# Mutating a minibinder against a bacterial phosphoglycolate phosphatase

The target is a bacterial phosphoglycolate phosphatase: MPVPYAFLFDMDGTLLDSRRAVVGAVAAALGRAYAHCGLPPAAPDFALIEDCMGLPGREYFARAFPPRTVPSPRRAEFAAAYSRFTSEEEIVAIRAGGTTLYDGVETALAGLRDRGHELLLFSNADAPYFRGIIAAHGLDRFFARSLCIGEAEARGLATDKAGMVRVLAADPSRTVVVGDRASDLDAGRAAGARTVGCLYGFGSPEELRAADWKVDGPLDWLSLPLDGRDGPA

The starting binder is: GFYFAMMAVTQALIDEIEENPETADEVLDIVENGSGDDEKLKKFINDLVNSPEYDVNAVKRMRRLLREHVEKLKRQ

Backbone model:
Amino acid sequence: MPVPYAFLFDMDGTLLDSRRAVVGAVAAALGRAYAHCGLPPAAPDFALIEDCMGLPGREYFARAFPPRTVPSPRRAEFAAAYSRFTSEEEIVAIRAGGTTLYDGVETALAGLRDRGHELLLFSNADAPYFRGIIAAHGLDRFFARSLCIGEAEARGLATDKAGMVRVLAADPSRTVVVGDRASDLDAGRAAGARTVGCLYGFGSPEELRAADWKVDGPLDWLSLPLDGRDGPA
Amino acid sequence: GFYFAMMAVTQALIDEIEENPETADEVLDIVENGSGDDEKLKKFINDLVNSPEYDVNAVKRMRRLLREHVEKLKRQ
Repeated sequence: MPVPYAFLFDMDGTLLDSRRAVVGAVAAALGRAYAHCGLPPAAPDFALIEDCMGLPGREYFARAFPPRTVPSPRRAEFAAAYSRFTSEEEIVAIRAGGTTLYDGVETALAGLRDRGHELLLFSNADAPYFRGIIAAHGLDRFFARSLCIGEAEARGLATDKAGMVRVLAADPSRTVVVGDRASDLDAGRAAGARTVGCLYGFGSPEELRAADWKVDGPLDWLSLPLDGRDGPA
Repeated sequence: GFYFAMMAVTQALIDEIEENPETADEVLDIVENGSGDDEKLKKFINDLVNSPEYDVNAVKRMRRLLREHVEKLKRQ
């Protein structure tokens, strides 16, 4: 009998819409960091914050934060305060019900599990946010194993998505990586897994072009031609 | 969380060194050895690396990235 597939899911933008909660948390954290450092406040760049969602933490900070108006040598102090406050504000937003699973996610995950597939979860998020989301939405009932970049760091593992795929997926040739950003697709391809681009998430259709399959919603995961040849794009 | 805080601090220190290259050796010495004239930065780094909540791998990464960056600047 054929061996079932493993499905490895990204979290934000794939399973849930966290955009408003995260952008709000970042904006609040910036305000608190200015106050903490005794600096006059500056308006958040909401477009930049949204554009950076899903990036690994250092790349995120290199692009956007700390703001260039924060003078040296206070940038390191600001950065630490901002990061602590972001984690706190994210947890507040989660507890307030500020994140919502996309329609069909629970049905699709249950359907894949009932077909005998293994479900796995990864994220570029830090551990408090990652575990907070899992708890808030009961996701641990679906996922056999999960790993975020903060947990990978703490365990001395590779801290990139390709590394997390290698940790989580026992057999990449029978693994499907599901995500909404090019980084998800790149990680899956680098490991030899097939890839699904979620058109409904945070990434642009352009950045998902190279996916083996593209889907318009979570229920489409149930219709993937897993043992057939890939069709034309 | 600890990973993001360390990455944020690392990037901020890299940015400071790029803008003020004459400070690179002192910043690196503070981060690696706790030695230097900037008492505020020394206290901040000491509190950060000795926090019971921090991840030792993140501190090692911060130190490695800063040293690599300073060495790159000196070769130019």

All structures and binding outcomes here are computed predictions, not laboratory measurements.

## Trial 1: Y3→W and E16→K

In the binder's first helix, Y3 rests against the target's I149, G150, E153 and T159 and makes a backbone hydrogen bond to D126. E16 only grazes the target's S72, P73, R75 and A76. With both mutated, predicted affinity decreases sharply. The binder can no longer be placed reliably, so contacts cannot show which mutation is responsible.

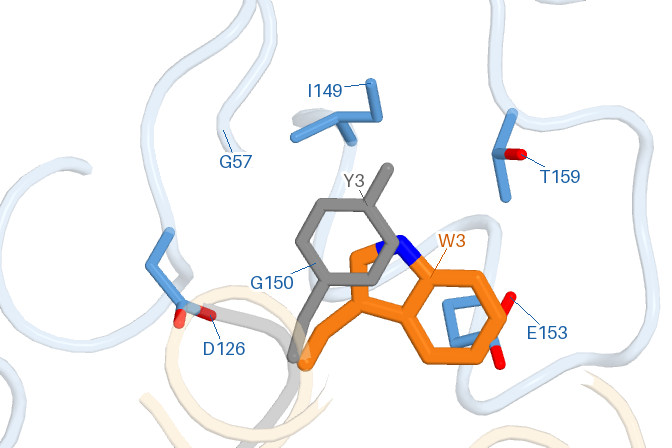
Y3→W, overlaid on the earlier pose near the target's D126, I149 and E153, with the old side chain gray, the new one orange and target residues blue. Each close-up shows one of several predicted models, with close polar atoms joined by dashes; the description keeps to bonds found in a majority of the models.

## Trial 2: A12→V and E16→L

The binder's A12 sits against the target's R75 and A76, one turn from the lightly engaged E16. This variant is a poorer predicted binder than the start. V12 also reaches the target's P66, and L16 just brushes S72, but the binder loses salt bridges from E19 to target R75 and from R61 to target E153. The added bulk may shift how the helix sits.

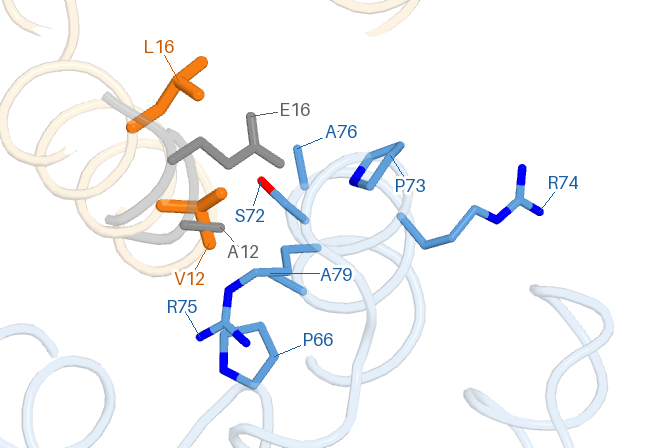
A12→V and E16→L beside the target's P66, S72, R75 and A76.

## Trial 3: E19→K and L65→V

The binder's E19 pairs with the target's R75, while L65, in the fourth helix, leans on the target's R58. Together the mutations are expected to hurt. Neither new residue keeps a consistent hold on the target. Lysine cannot form a salt bridge with arginine, and valine is probably too short, so either could be responsible.

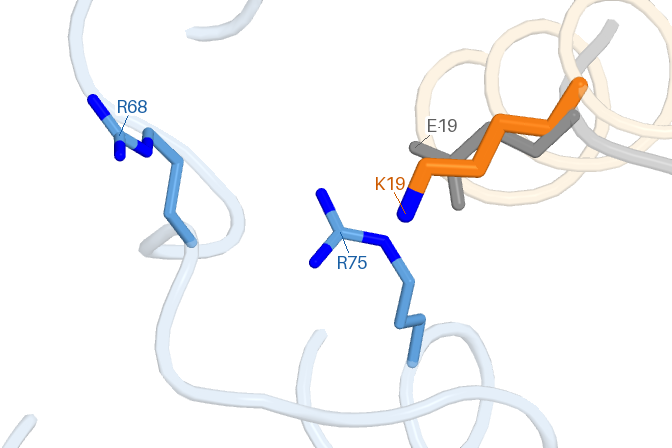
E19→K near the target's R68 and R75.

## Trial 4: F4→S

The binder's F4 lies against the target's G57, F61, A125 and D126, with a backbone hydrogen bond to D126. With serine, predicted affinity is lower. S4 keeps that bond and adds another to D126, which in this design apparently does not make up for the ring's lost contacts.

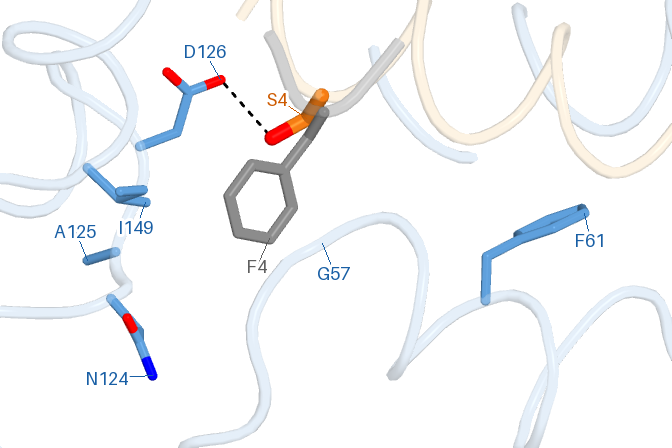
F4→S among the target's G57, F61, A125 and D126.

## Trial 5: E16→L

The binder's E16, at the fringe of the target's S72–A76 stretch, now changes alone. The mutation is predicted to be tolerated, with no real gain, and is not kept. L16 settles against the target's S72 and P73, while binder D15 and E19 gain polar contacts with target R75 and S72, respectively. This points to A12→V, alone or in combination, as the problem in trial 2.

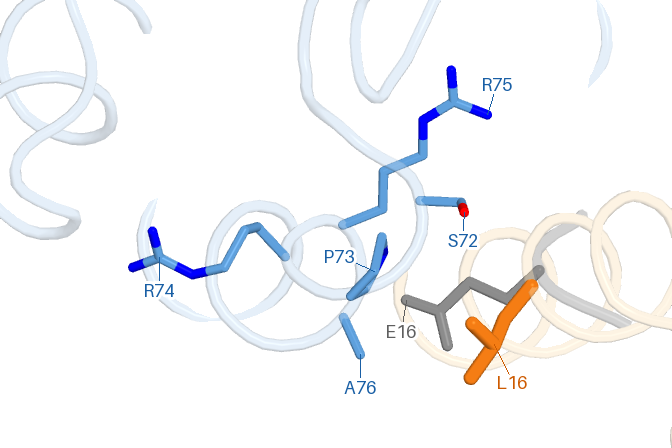
E16→L next to the target's S72 and P73.

## Trial 6: F44→L

F44, in the binder's third helix, touches the target's A76, E77 and A80. Predicted affinity increases, making this the best design so far. L44 keeps A76 and E77 but gives up A80. Elsewhere, binder M7 gains target F61 and binder Y3 loses target T159. A smaller hydrophobic side chain may let the binder seat more comfortably, though the contacts offer no clear explanation.

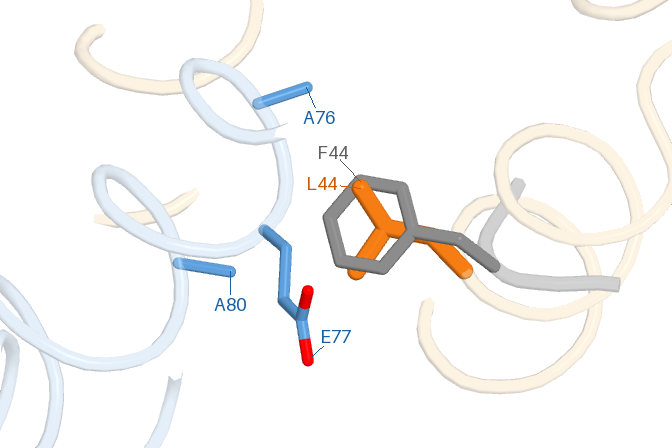
F44→L facing the target's A76, E77 and A80.

## Trial 7: N57→D

In the binder's fourth helix, N57 touches the target's E153 and hydrogen-bonds to the backbone of E153 and A154. Aspartate is predicted to be damaging relative to the F44→L design. D57 loses those bonds and only skims the target's E153 and G156. It probably suffers from lacking asparagine's hydrogen-bond donor and from bringing negative charge near a glutamate.

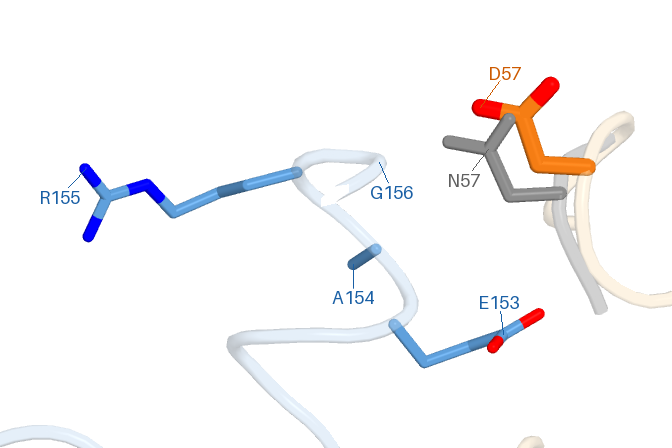
N57→D by the target's E153, A154 and G156.

## Trial 8: A5→I

The binder's A5 makes only glancing contact with the target's S83. Isoleucine gives a better predicted binder and joins F44→L in the best design so far. I5 reaches A80, S83 and R84 along a target helix, likely filling space that alanine left empty.

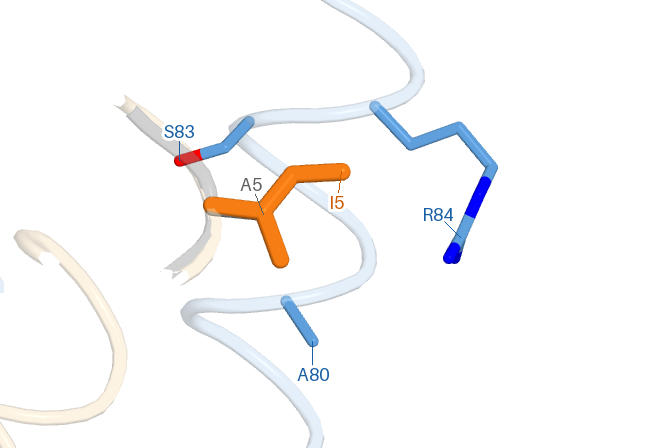
A5→I against the target's A80, S83 and R84.

## Trial 9: F4→S and Y54→K

The binder's F4 still contacts the target's G57, F61, A125 and D126, while Y54, in a binder loop, has no lasting target contact. Predicted affinity is higher, and both mutations enter the best design so far.

S4 hydrogen-bonds to the target's D126 and, through the backbone, to S83 as well. Binder Y3 gains contact with target D126, and binder T10 and Q11 close in on target R58. K54 stays clear of the target. Since serine was unfavorable in trial 4, the gain may depend on K54 or on the mutations adopted in between.

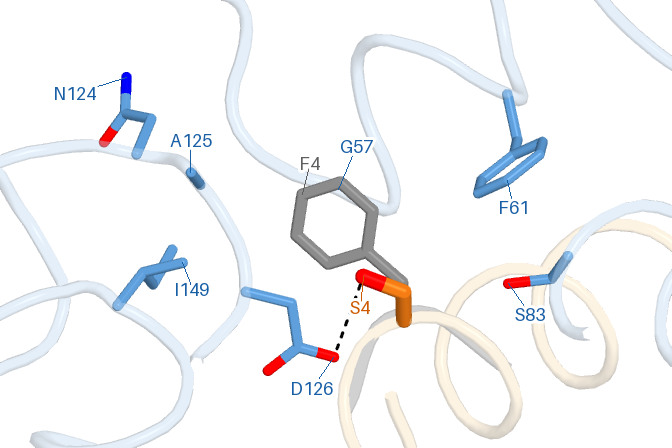
F4→S near the target's F61, S83 and D126.

## Trial 10: A58→E and R61→F

The binder's A58 lightly touches the target's E153, with which binder R61 forms a salt bridge. The pair of mutations is predicted to be highly damaging and is dropped. E58 puts a negative charge beside that glutamate, and the new phenylalanine hardly reaches it. Binder Y3 also loses its bond to target D126, and binder T10 and Q11 leave target R58. Trading attraction for repulsion is a likely cause, though the two effects cannot be separated.

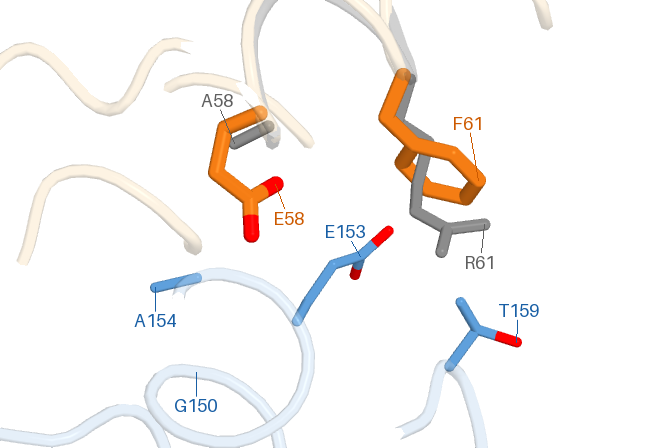
A58→E and R61→F around the target's E153.

## Trial 11: L13→M

L13, in the binder's first helix, rests on the target's A76. With methionine, predicted affinity falls far below that of the best design so far. M13 scarcely meets A76, and the same Y3, T10 and Q11 contacts disappear as in trial 10. Leucine's branched shape may brace the helix better than a flexible chain does.

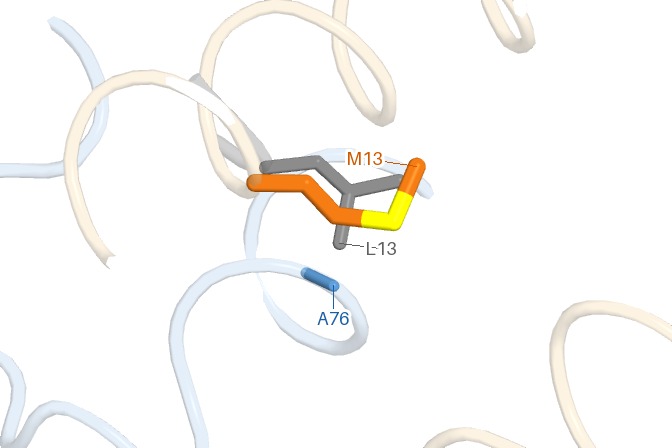
L13→M opposite the target's A76.

## Trial 12: N57→F

The binder's N57 still hydrogen-bonds to the backbone of the target's E153 and A154. Phenylalanine makes a much poorer predicted binder. The ring lies against the target's A154, R155 and G156, but those bonds vanish, and binder T10 and Q11 lose their packing against target R58. As with aspartate, the missing side-chain donor seems to matter.

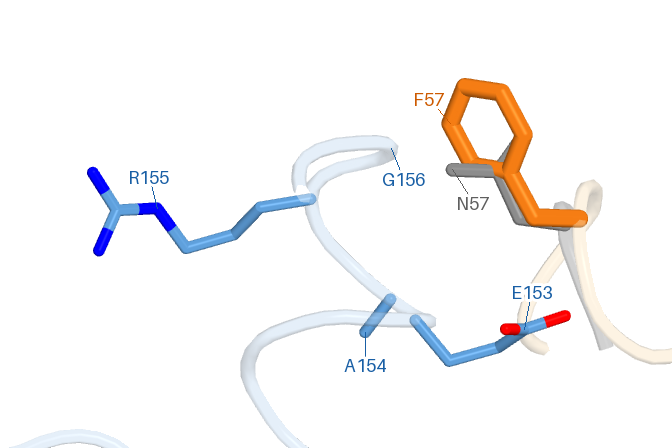
N57→F alongside the target's E153, A154, R155 and G156.

## Trial 13: D55→M

D55, in the loop before the binder's fourth helix, touches the target's A154 and hydrogen-bonds to its backbone. Methionine is expected to hurt badly. No dependable pose emerges, so the reason is uncertain, but aspartate may both anchor the loop and stabilize the start of the helix.

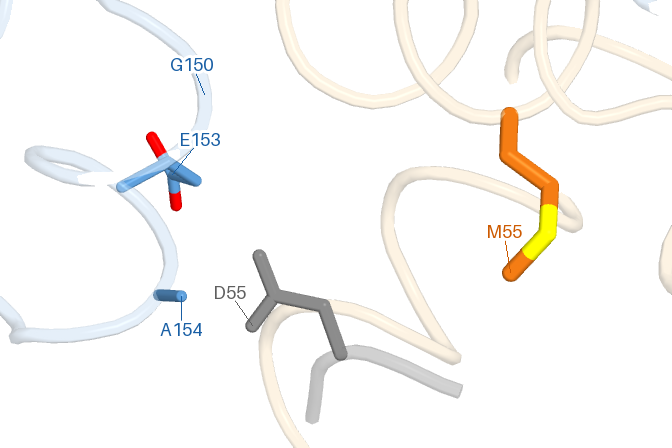
D55→M, overlaid on the earlier pose near the target's E153 and A154.

## Trial 14: S4→F

The binder's S4 hydrogen-bonds to the target's S83 and D126. Restoring phenylalanine leaves predicted affinity about the same, and serine stays. F4 keeps the backbone bonds and touches the target's G57, A125 and D126, though not F61. With the two residues comparable here, Y54→K may explain the gain in trial 9, but no direct contact shows how.

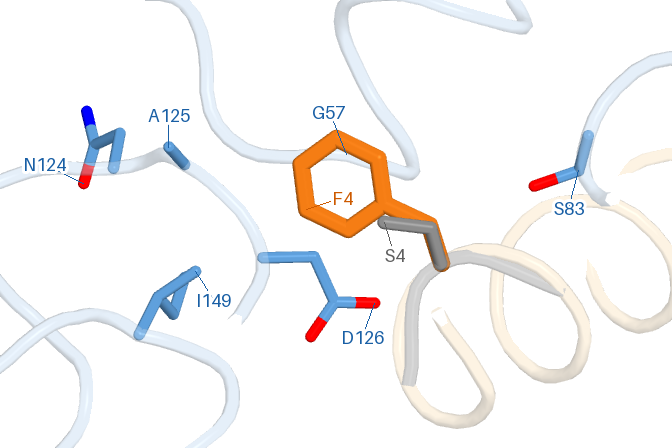
S4→F among the target's G57, S83, A125 and D126.

## Trial 15: I5→F

The binder's I5 nestles against the target's A80, S83 and R84. Predicted affinity decreases steeply with phenylalanine, which is not kept. F5 retains A80 and a backbone bond to S83 but loses R84. Binder G1 loses its bond to target S87, and binder T10 and Q11 slip from target R58. The site appears to have room for more than alanine, but not for this ring.

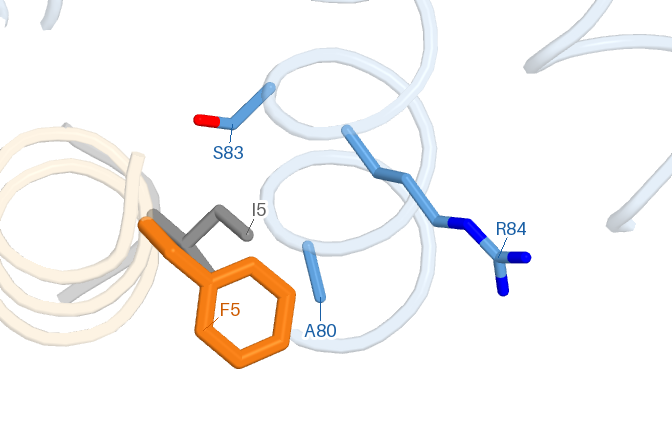
I5→F facing the target's A80, S83 and R84.

## The final design

The best design overall comes from trial 9 and carries F4→S, A5→I, F44→L and Y54→K. It is a far better predicted binder than the start, with a confidently modelled interface.

Its sequence is: GFYSIMMAVTQALIDEIEENPETADEVLDIVENGSGDDEKLKKLINDLVNSPEKDVNAVKRMRRLLREHVEKLKRQ

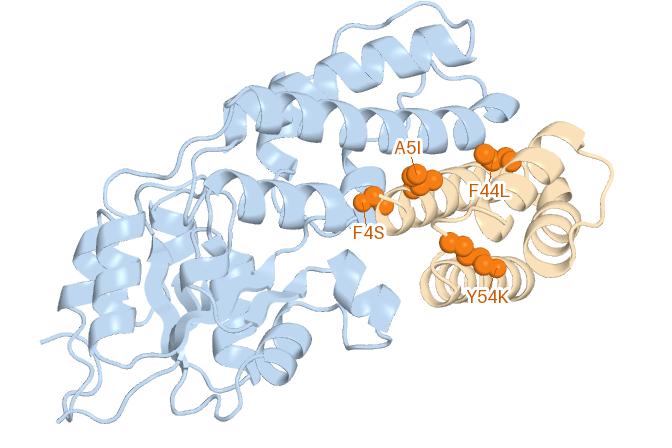
The final complex, with the target pale blue, the binder pale orange and the mutated side chains as orange spheres.

## What this target wants

The predictions favor a closely fitted first helix, with isoleucine at binder position 5 against the target's A80, S83 and R84, leucine at 13 against A76, and probably alanine at 12. Nearby, leucine is preferred to phenylalanine at 44. Binder position 4 takes serine or phenylalanine in the final design, both making backbone bonds to target S83 and D126, and position 16 tolerated leucine in the starting design.

Around the target's E153 and A154, the predictions favor polar partners: the binder's D55 and N57 for hydrogen bonds, and probably R61 for its salt bridge. Binder Y3, E19 and L65 also seem worth keeping, and K54 may help, though each was changed only in a pair.

The changes to avoid are an aromatic ring at binder position 5 or 57, methionine at 13 or 55, and new negative charge near the target's E153. Several of the largest predicted losses also pull binder T10 and Q11 away from target R58, so a mutation is best judged by its effect on the whole interface.